# Mutations in an antibody Fv against REP-associated tyrosine transposase

The target, REP-associated tyrosine transposase from Bacillota: MPREARKKSKTGIYHIIWRGANRQEIFHDNEDWTKFLEILKKYKKNCELIIYAWCLMSNHVHLLIKEGNENISATMKRIGVSYVGYYNWKYRTTGHLFQDRFKSEGIENRKYFLTVVRYIHQNPVKAGMVNQPAEWRWSSYRGY

The starting Fv, with heavy (HC) and light (LC) chains each numbered sequentially: VH: QVQLQQSGPGLVKPSGTLSLTCAVSGASVLGNAFLSWVRQSPGRGLEWIGGIHKRSGINYSPSLKSRVTMSVDQPKNQFSLHLTSVTAADTAVYYCARTVPPNSYWGQGTLVTVSS VL: DIQLTQSPSSLSVSVGDRVTITCRASQAIGYNLAWYQQKPGKAPKLLLYAVDLFGSGVPSRFSGSGSGTDFTLTISSLQPEDFATYYCQHYGRLSFFGGGTKVEIK

Predicted complex (target, then binder):
């Protein structure tokens, strides 16, 4: 069967999970996490995204965003190409850093939206990386 | 500010060994940086010689691989290039570089002449 | 064994001109393409990496585009300090440079 097109959200709001290919780490030092955030800020401005919540883990990212002036797949491709360009330049690697397709889920009601916000911010605690969400500097939790 | 200062002889006899050193100030030589050597002969373009990164290891240009060695001296905060069995074709300006995106810092260049 | 062909080999242009330089790879290289500027007697300066990501302190009049095998460096309005030689580079485990494009005053 051919691959299905990504389901569109009625609200334009998506929970996105994007992983490193073959379970590889995508962030190795503070500069790498910082660079991904800089890229997010660039495309938030340029594509008029709304970013509700985010968390950067060592081998994947979680985003809760509302698509802006282009569909979410196009925006995510721009973000990915930019970060992979930085990564391959720094580490002198070639090819894909992320899995071919990110996972996405449309967010259609407020109760579930808030559940996803909590889920995203709890990821570092559930992964055993920190004891409290505020201890993980690479998430949106501290802005809440 | 990060600065790279090159040193080494500017004249090498044919069949000899070209040896250059790049001293780094303002940052650790290795860190998460990509270290490289590049050369440019008069009137020619740039030629990559090789590079070192902690995660990707050491890699050399295929055309020079049999004659080239690069190394890092962490206590002296330096990295070095050795090219053996030189000929007149190896006469060039040699540059060292240290890259951590978006920055790329280069040495001043050393003209090395291979002549008897 | 990747060859990068730059064209043209030289340009004669005036301040204010839009300048376009191309770099063609002998096989697909994805987005692993950088651009450098070099002035006589000076080390190369990184302009762009990953096709269109800026090196430190690079003016916005420089832009890059392309993917796969065909890449372009554009200077939207040439300034006096932009007269130089420009090189493309493919990078990965190994690196390769193009032959250069000399941009001269008309």
């Amino acid at each position: 069967m051919p691959r299905e097109a990504r389901k569109k959200s009625k609200t334009g709001i998506y929970h996105i999970i994007w992983r490193g290919a073959n379970r590889q780490e995508i962030f190795h030092d503070n500069e790498d996490w910082t660079k991904f955030l800089e890229i997010l800020k660039k495309y938030k401005k340029n594509c008029e995204l709304i970013i509700y919540a985010w968390c950067l883990m060592s081998n994947h990212v979680h985003l809760l965003i509302k698509e802006g002036n282009e569909n979410i797949s196009a925006t995510m491709k721009r973000i990915g190409v930019s970060y992979v360009g930085y990564y391959n330049w720094k580490y002198r690697t070639t090819g894909h850093l992320f899995q071919d397709r990110f996972k996405s889920e449309g967010i259609e009601n407020r109760k579930y939206f808030l559940t996803v916000v909590r889920y995203i911010h709890q990821n570092p605690v559930k992964a055993g990386m920190v004891n409290q969400p505020a201890e993980w500097r690479w998430s949106s939790y501290r802005g809440y | 500010q990060v600065q790279l200062q090159q040193s080494g002889p500017g004249l090498v006899k044919p069949s000899g060994t070209l040896s250059l050193t790049c001293a780094v100030s303002g940052a650790s030589v290795l860190g998460n940086a990509f270290l490289s050597w590049v050369r440019q002969s008069p009137g020619r373009g740039l030629e990559w010689i090789g590079g070192i990164h902690k995660r990707s290891g050491i890699n050399y240009s295929p055309s020079l691989k049999s004659r080239v060695t690069m190394s890092v001296d962490q206590p002296k905060n330096q990295f070095s290039l050795h090219l053996t069995s030189v000929t007149a074709a190896d006469t060039a300006v040699y540059y060292c570089a240290r890259t951590v995106p978006p920055n790329s810092y280069w040495g001043q260049g050393t003209l090395v002449t291979v002549s008897s | 064994d990747i060859q990068l062909t730059q064209s043209p080999s030289s340009l004669s242009v005036s301040v204010g001109d839009r300048v376009t330089i191309t770099c063609r790879a002998s096989q697909a290289i994805g987005y692993n393409l950088a651009w450098y500027q070099q002035k006589p007697g000076k080390a190369p300066k990184l302009l762009l990496y990953a096709v269109d990501l800026f090196g430190s302190g690079v003016p916005s009049r420089f832009s890059g585009s392309g993917s796969g095998t065909d890449f372009t460096l554009t200077i939207s309005s040439l300034q006096p300090e932009d007269f130089a030689t420009y090189y493309c580079q493919h990078y990965g485990r190994l690196s390769f440079f193009g032959g250069g494009t000399k941009v001269e005053i008309k």

Every structure and outcome here was predicted by computation, and none was measured.

Trial 1. With glycine in place of HC Asn32, in CDR-H1, the complex was predicted to form less readily. The asparagine had hydrogen-bonded to target Asp29, and glycine has no side chain to do so. The variant could not be placed reliably on the target, and the starting Fv remained the working design.

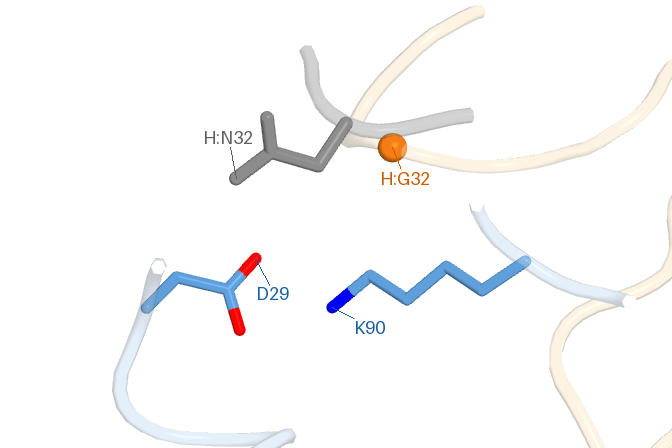
Glycine (orange) in place of HC Asn32 (gray), with target Asp29 and Lys90 (blue). Throughout, dashed lines are the polar contacts of just the one model drawn; the text counts only contacts that most of the models share.

Trial 2. After leucine was put in place of HC Arg55, in CDR-H2, the modelled binder held the target more loosely than the working design did. Arginine had lain against target His28 and Tyr91. No dependable pose emerged for leucine, which may have lacked the reach or polarity for those rings.

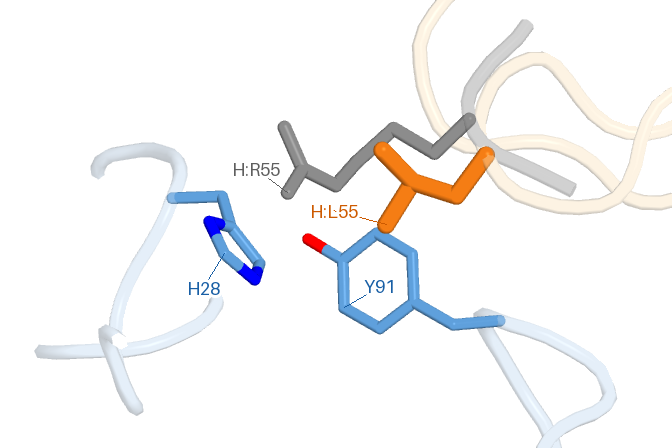
Leucine in place of HC Arg55, overlaid on the earlier pose, with target His28 and Tyr91.

Trial 3. Methionine in place of LC Tyr49, a framework residue, gave weaker predicted binding. Tyrosine had packed against target Tyr86 and Trp89. The new arrangement was uncertain, but a flexible chain plausibly covered this aromatic patch less well than a ring.

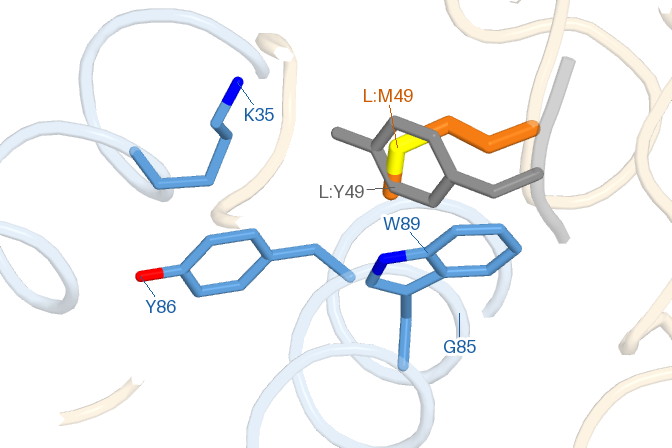
Methionine in place of LC Tyr49, with target Lys35, Gly85, Tyr86 and Trp89.

Trial 4. Per the model, valine in place of HC Pro101, in CDR-H3, probably raised affinity greatly. Both residues touched target Tyr86, Trp89 and Lys90, so the contacts did not explain the gain. Valine may have freed the loop from proline's backbone constraint while staying hydrophobic. The mutation joined the working design.

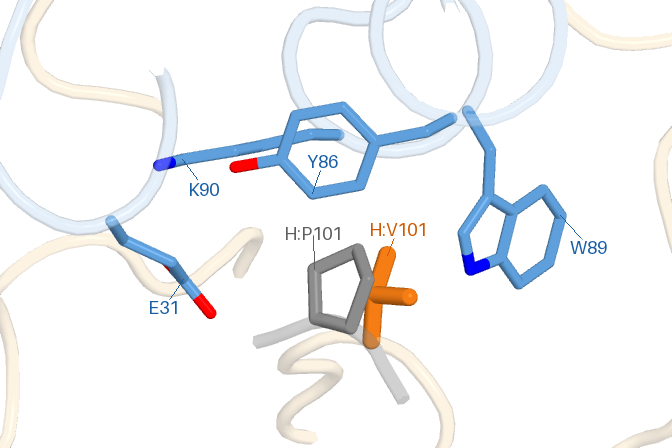
Valine in place of HC Pro101, with target Glu31, Tyr86, Trp89 and Lys90.

Trial 5. The binder with arginine in place of LC Tyr49 was predicted to fall far short of the working design. The tyrosine had rested on target Trp89, whereas the variant had no convincing bound structure. Together with methionine's result, this suggested a need for an aromatic ring.

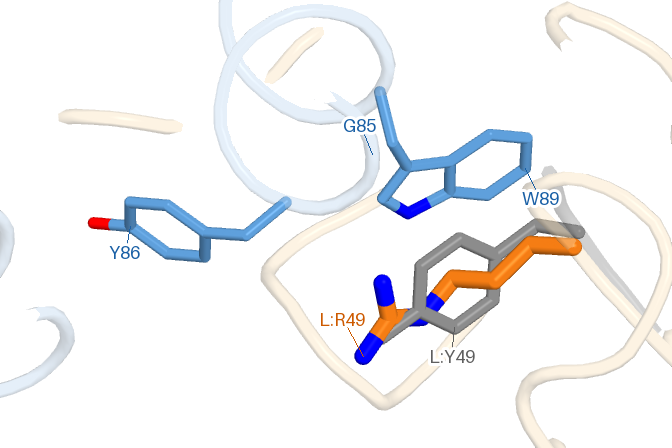
Arginine in place of LC Tyr49, with target Gly85, Tyr86 and Trp89.

Trial 6. With proline in place of LC Tyr91, in CDR-L3, the complex was expected to form far less readily. Tyrosine had packed against target Trp89 and Arg92. Proline offers much less surface and may have bent the loop, although its contacts could not be established.

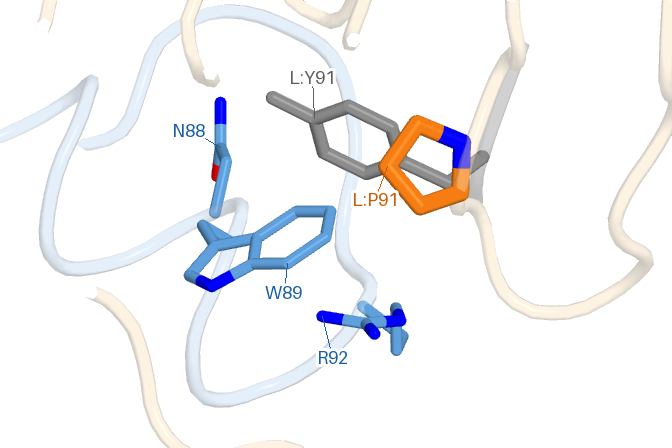
Proline in place of LC Tyr91, overlaid on the earlier pose, with target Asn88, Trp89 and Arg92.

Trial 7. After phenylalanine was put in place of LC Leu53, in CDR-L2, the binder was predicted to hold on more tightly. Leucine had only grazed target Gly85 and Tyr86, while phenylalanine settled against target Ser82 and Gly85. These small residues probably left room on the helix for a flat ring. The mutation was kept.

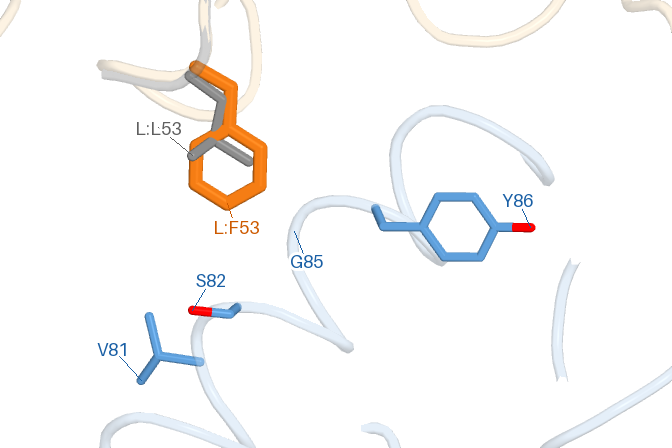
Phenylalanine in place of LC Leu53, with target Val81, Ser82, Gly85 and Tyr86.

Trial 8. Aspartate in place of HC Phe34, in CDR-H1, made computed binding much weaker. The ring had lain against target Arg92, and the variant yielded no trustworthy pose. Although aspartate could in principle pair with arginine, broad packing surface apparently mattered more here than opposite charge.

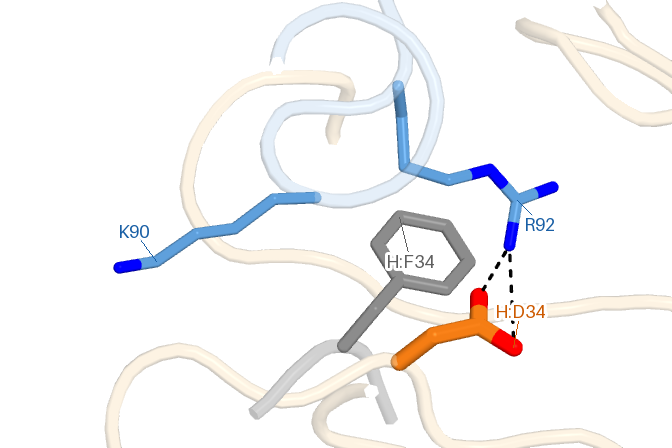
Aspartate in place of HC Phe34, with target Lys90 and Arg92.

Trial 9. According to the model, lysine in place of LC Asn32, in CDR-L1, probably lowered affinity sharply. Asparagine had hydrogen-bonded to the backbone of target Thr93 and touched target Thr94. Lysine's placement was unresolved, but it may have been too long for a site that suited a compact, neutral amide.

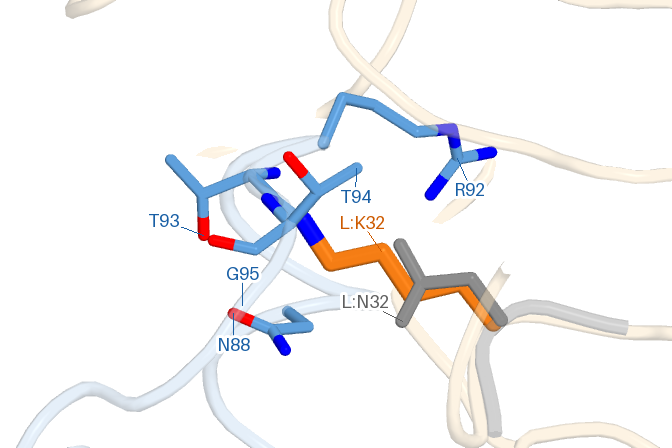
Lysine in place of LC Asn32, overlaid on the earlier pose, with target Asn88 and Arg92 through Gly95.

Trial 10. The binder with tyrosine in place of HC Arg55 trailed far behind the working design in predicted binding. Arginine had by now formed a hydrogen bond to target His28, besides packing against it and target Tyr91. Like leucine, tyrosine gave no reliable pose, suggesting that bulk could not replace a long, charged hydrogen-bond donor.

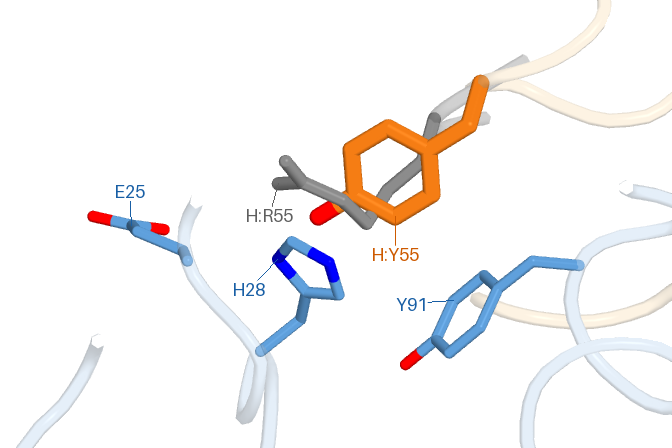
Tyrosine in place of HC Arg55, with target Glu25, His28 and Tyr91.

Trial 11. With tyrosine in place of LC Gly92, in CDR-L3, the complex was predicted to form about as readily. Glycine had brushed target Arg92 and Thr94, and tyrosine found no lasting partner. Elsewhere, LC Tyr31 gained a hydrogen bond to target Tyr43 and packing on the target helix increased, but LC Arg93 lost its backbone bond to target Arg92. These shifts may have cancelled out, and glycine stayed.

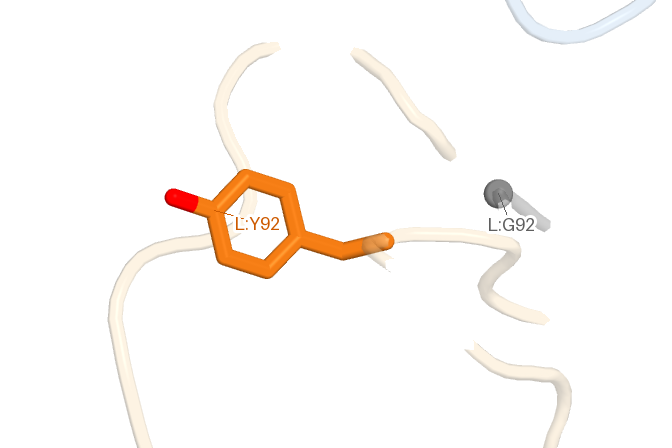
Tyrosine in place of LC Gly92, with the earlier binder overlaid on the new pose and no target residue near enough to draw.

Trial 12. After tyrosine was put in place of HC Phe34, the modelled binder gripped the target more tightly. Both rings packed against target Arg92, so no new contact accounted for the gain. A more polar ring may have suited that charged neighbour better. Tyrosine was carried forward.

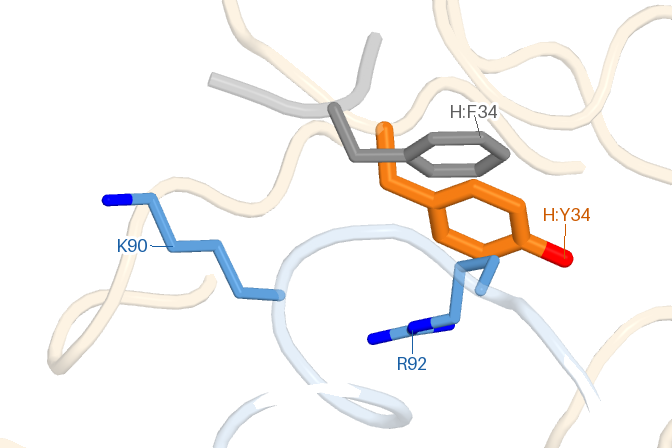
Tyrosine in place of HC Phe34, with target Lys90 and Arg92.

Trial 13. Aspartate in place of HC Thr99, in CDR-H3, left predicted binding about as strong. It preserved the packing on target Trp89 and added a salt bridge to target Arg92. Other contacts appeared too, but HC His53 and HC Ser56 lost hydrogen bonds to the target backbone, perhaps offsetting the gains. Threonine was retained.

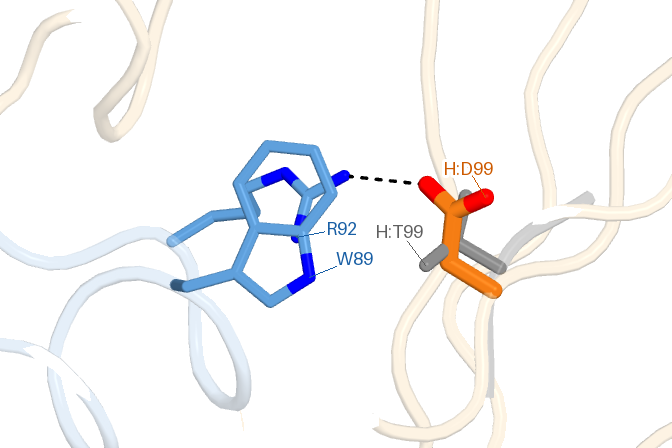
Aspartate in place of HC Thr99, with target Trp89 and Arg92.

Trial 14. Per the model, serine in place of LC Arg93, in CDR-L3, probably made little difference to affinity. Both residues bonded to target Arg92 and Thr94 through their own backbone, which likely explained the tolerance. Serine added another hydrogen bond to target Thr94, while HC Ser56 stopped packing against target Arg92. The mutation was not kept.

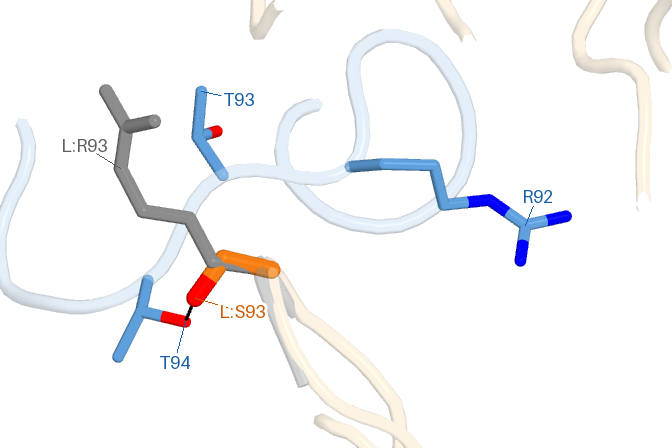
Serine in place of LC Arg93, with target Arg92, Thr93 and Thr94.

Trial 15. The binder with glutamine in place of HC Tyr34 was predicted to underperform the working design. Glutamine still touched target Arg92, but HC His53 and HC Ser56 lost their hydrogen bonds to the target backbone from Lys90 to Arg92, despite gains elsewhere. A ring may have supported this region better, and tyrosine stayed.

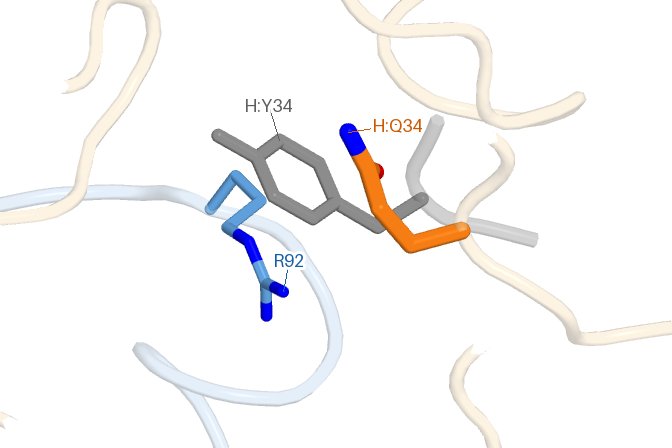
Glutamine in place of HC Tyr34, with target Arg92.

Trial 16. With lysine in place of LC Ala50, in CDR-L2, the complex was expected to form much less readily. Alanine had sat against target Gly85, where the absence of a side chain lets a binder approach the helix closely. The variant's pose was uncertain, but there was probably no room for lysine.

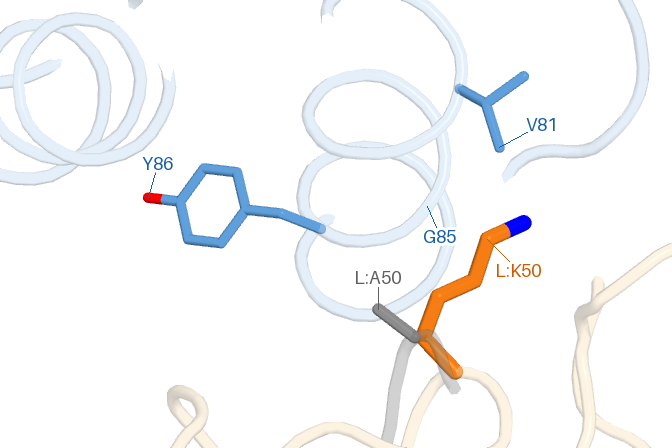
Lysine in place of LC Ala50, with target Val81, Gly85 and Tyr86.

Trial 17. After glycine was put in place of LC Tyr31, in CDR-L1, the binder was predicted to hold the target more tightly. Tyrosine had packed against target Val81 and Ser82, whereas glycine only skimmed target Val81 and Gly85. Reduced contact did not itself explain the gain, though removing the ring may have let nearby loops settle better. The mutation was adopted.

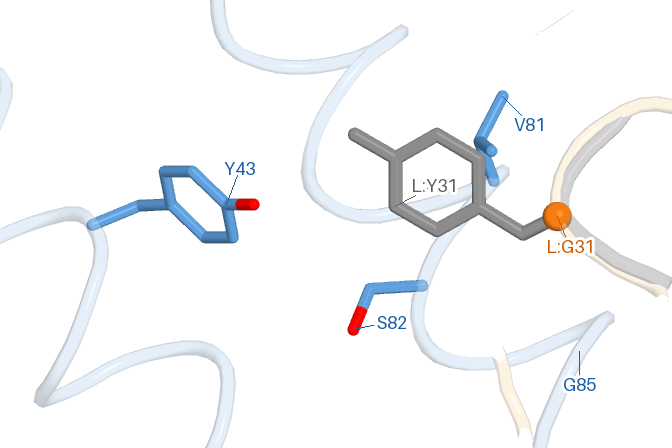
Glycine in place of LC Tyr31, with target Tyr43, Val81, Ser82 and Gly85.

The best design combined HC Tyr34, HC Val101, LC Gly31 and LC Phe53, and was predicted to bind far better than the starting Fv: VH: QVQLQQSGPGLVKPSGTLSLTCAVSGASVLGNAYLSWVRQSPGRGLEWIGGIHKRSGINYSPSLKSRVTMSVDQPKNQFSLHLTSVTAADTAVYYCARTVVPNSYWGQGTLVTVSS VL: DIQLTQSPSSLSVSVGDRVTITCRASQAIGGNLAWYQQKPGKAPKLLLYAVDFFGSGVPSRFSGSGSGTDFTLTISSLQPEDFATYYCQHYGRLSFFGGGTKVEIK

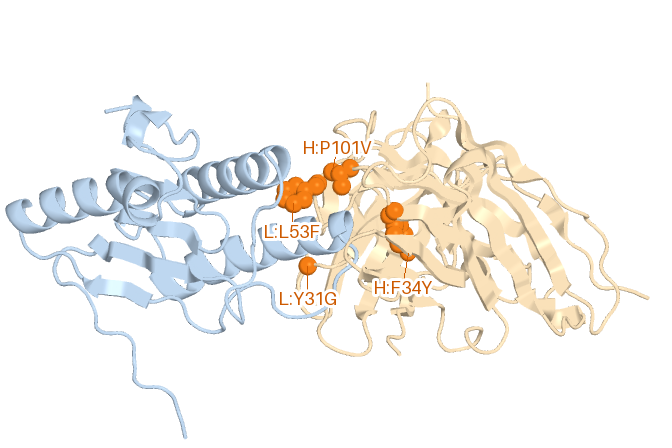
The final complex, with the target pale blue, the binder pale orange and side chains that differ from the start as orange spheres.

Overall, the predictions favored a binder that covered the target helix around Gly85 and Trp89 and the adjoining loop at Arg92. Target Trp89 was surrounded by HC Thr99 and by LC Ala34, Leu46, Tyr49 and Tyr91, and both tyrosines outperformed their tested replacements. Aromatic rings were also preferred at HC 34, against target Arg92, and at LC 53, which in the final complex lay against target Lys35 and Ile39. Valine was strongly favored over proline at HC 101, beside target Lys90, and small residues were preferred at LC 31 and LC 50.

Among polar contacts, the predictions favored HC Arg55 against target His28, and LC Asn32, which ended up hydrogen-bonded to target Asn88. HC His53 and HC Ser56 bonded to the target backbone and LC Asp52 paired with target Lys42, though none of these was varied. The changes to avoid were removing the rings at HC 34, LC 49 or LC 91, putting lysine at LC 32 or LC 50, and giving up HC Arg55 or HC Asn32. An added salt bridge at HC 99 or hydrogen bond at LC 93 brought no clear predicted benefit.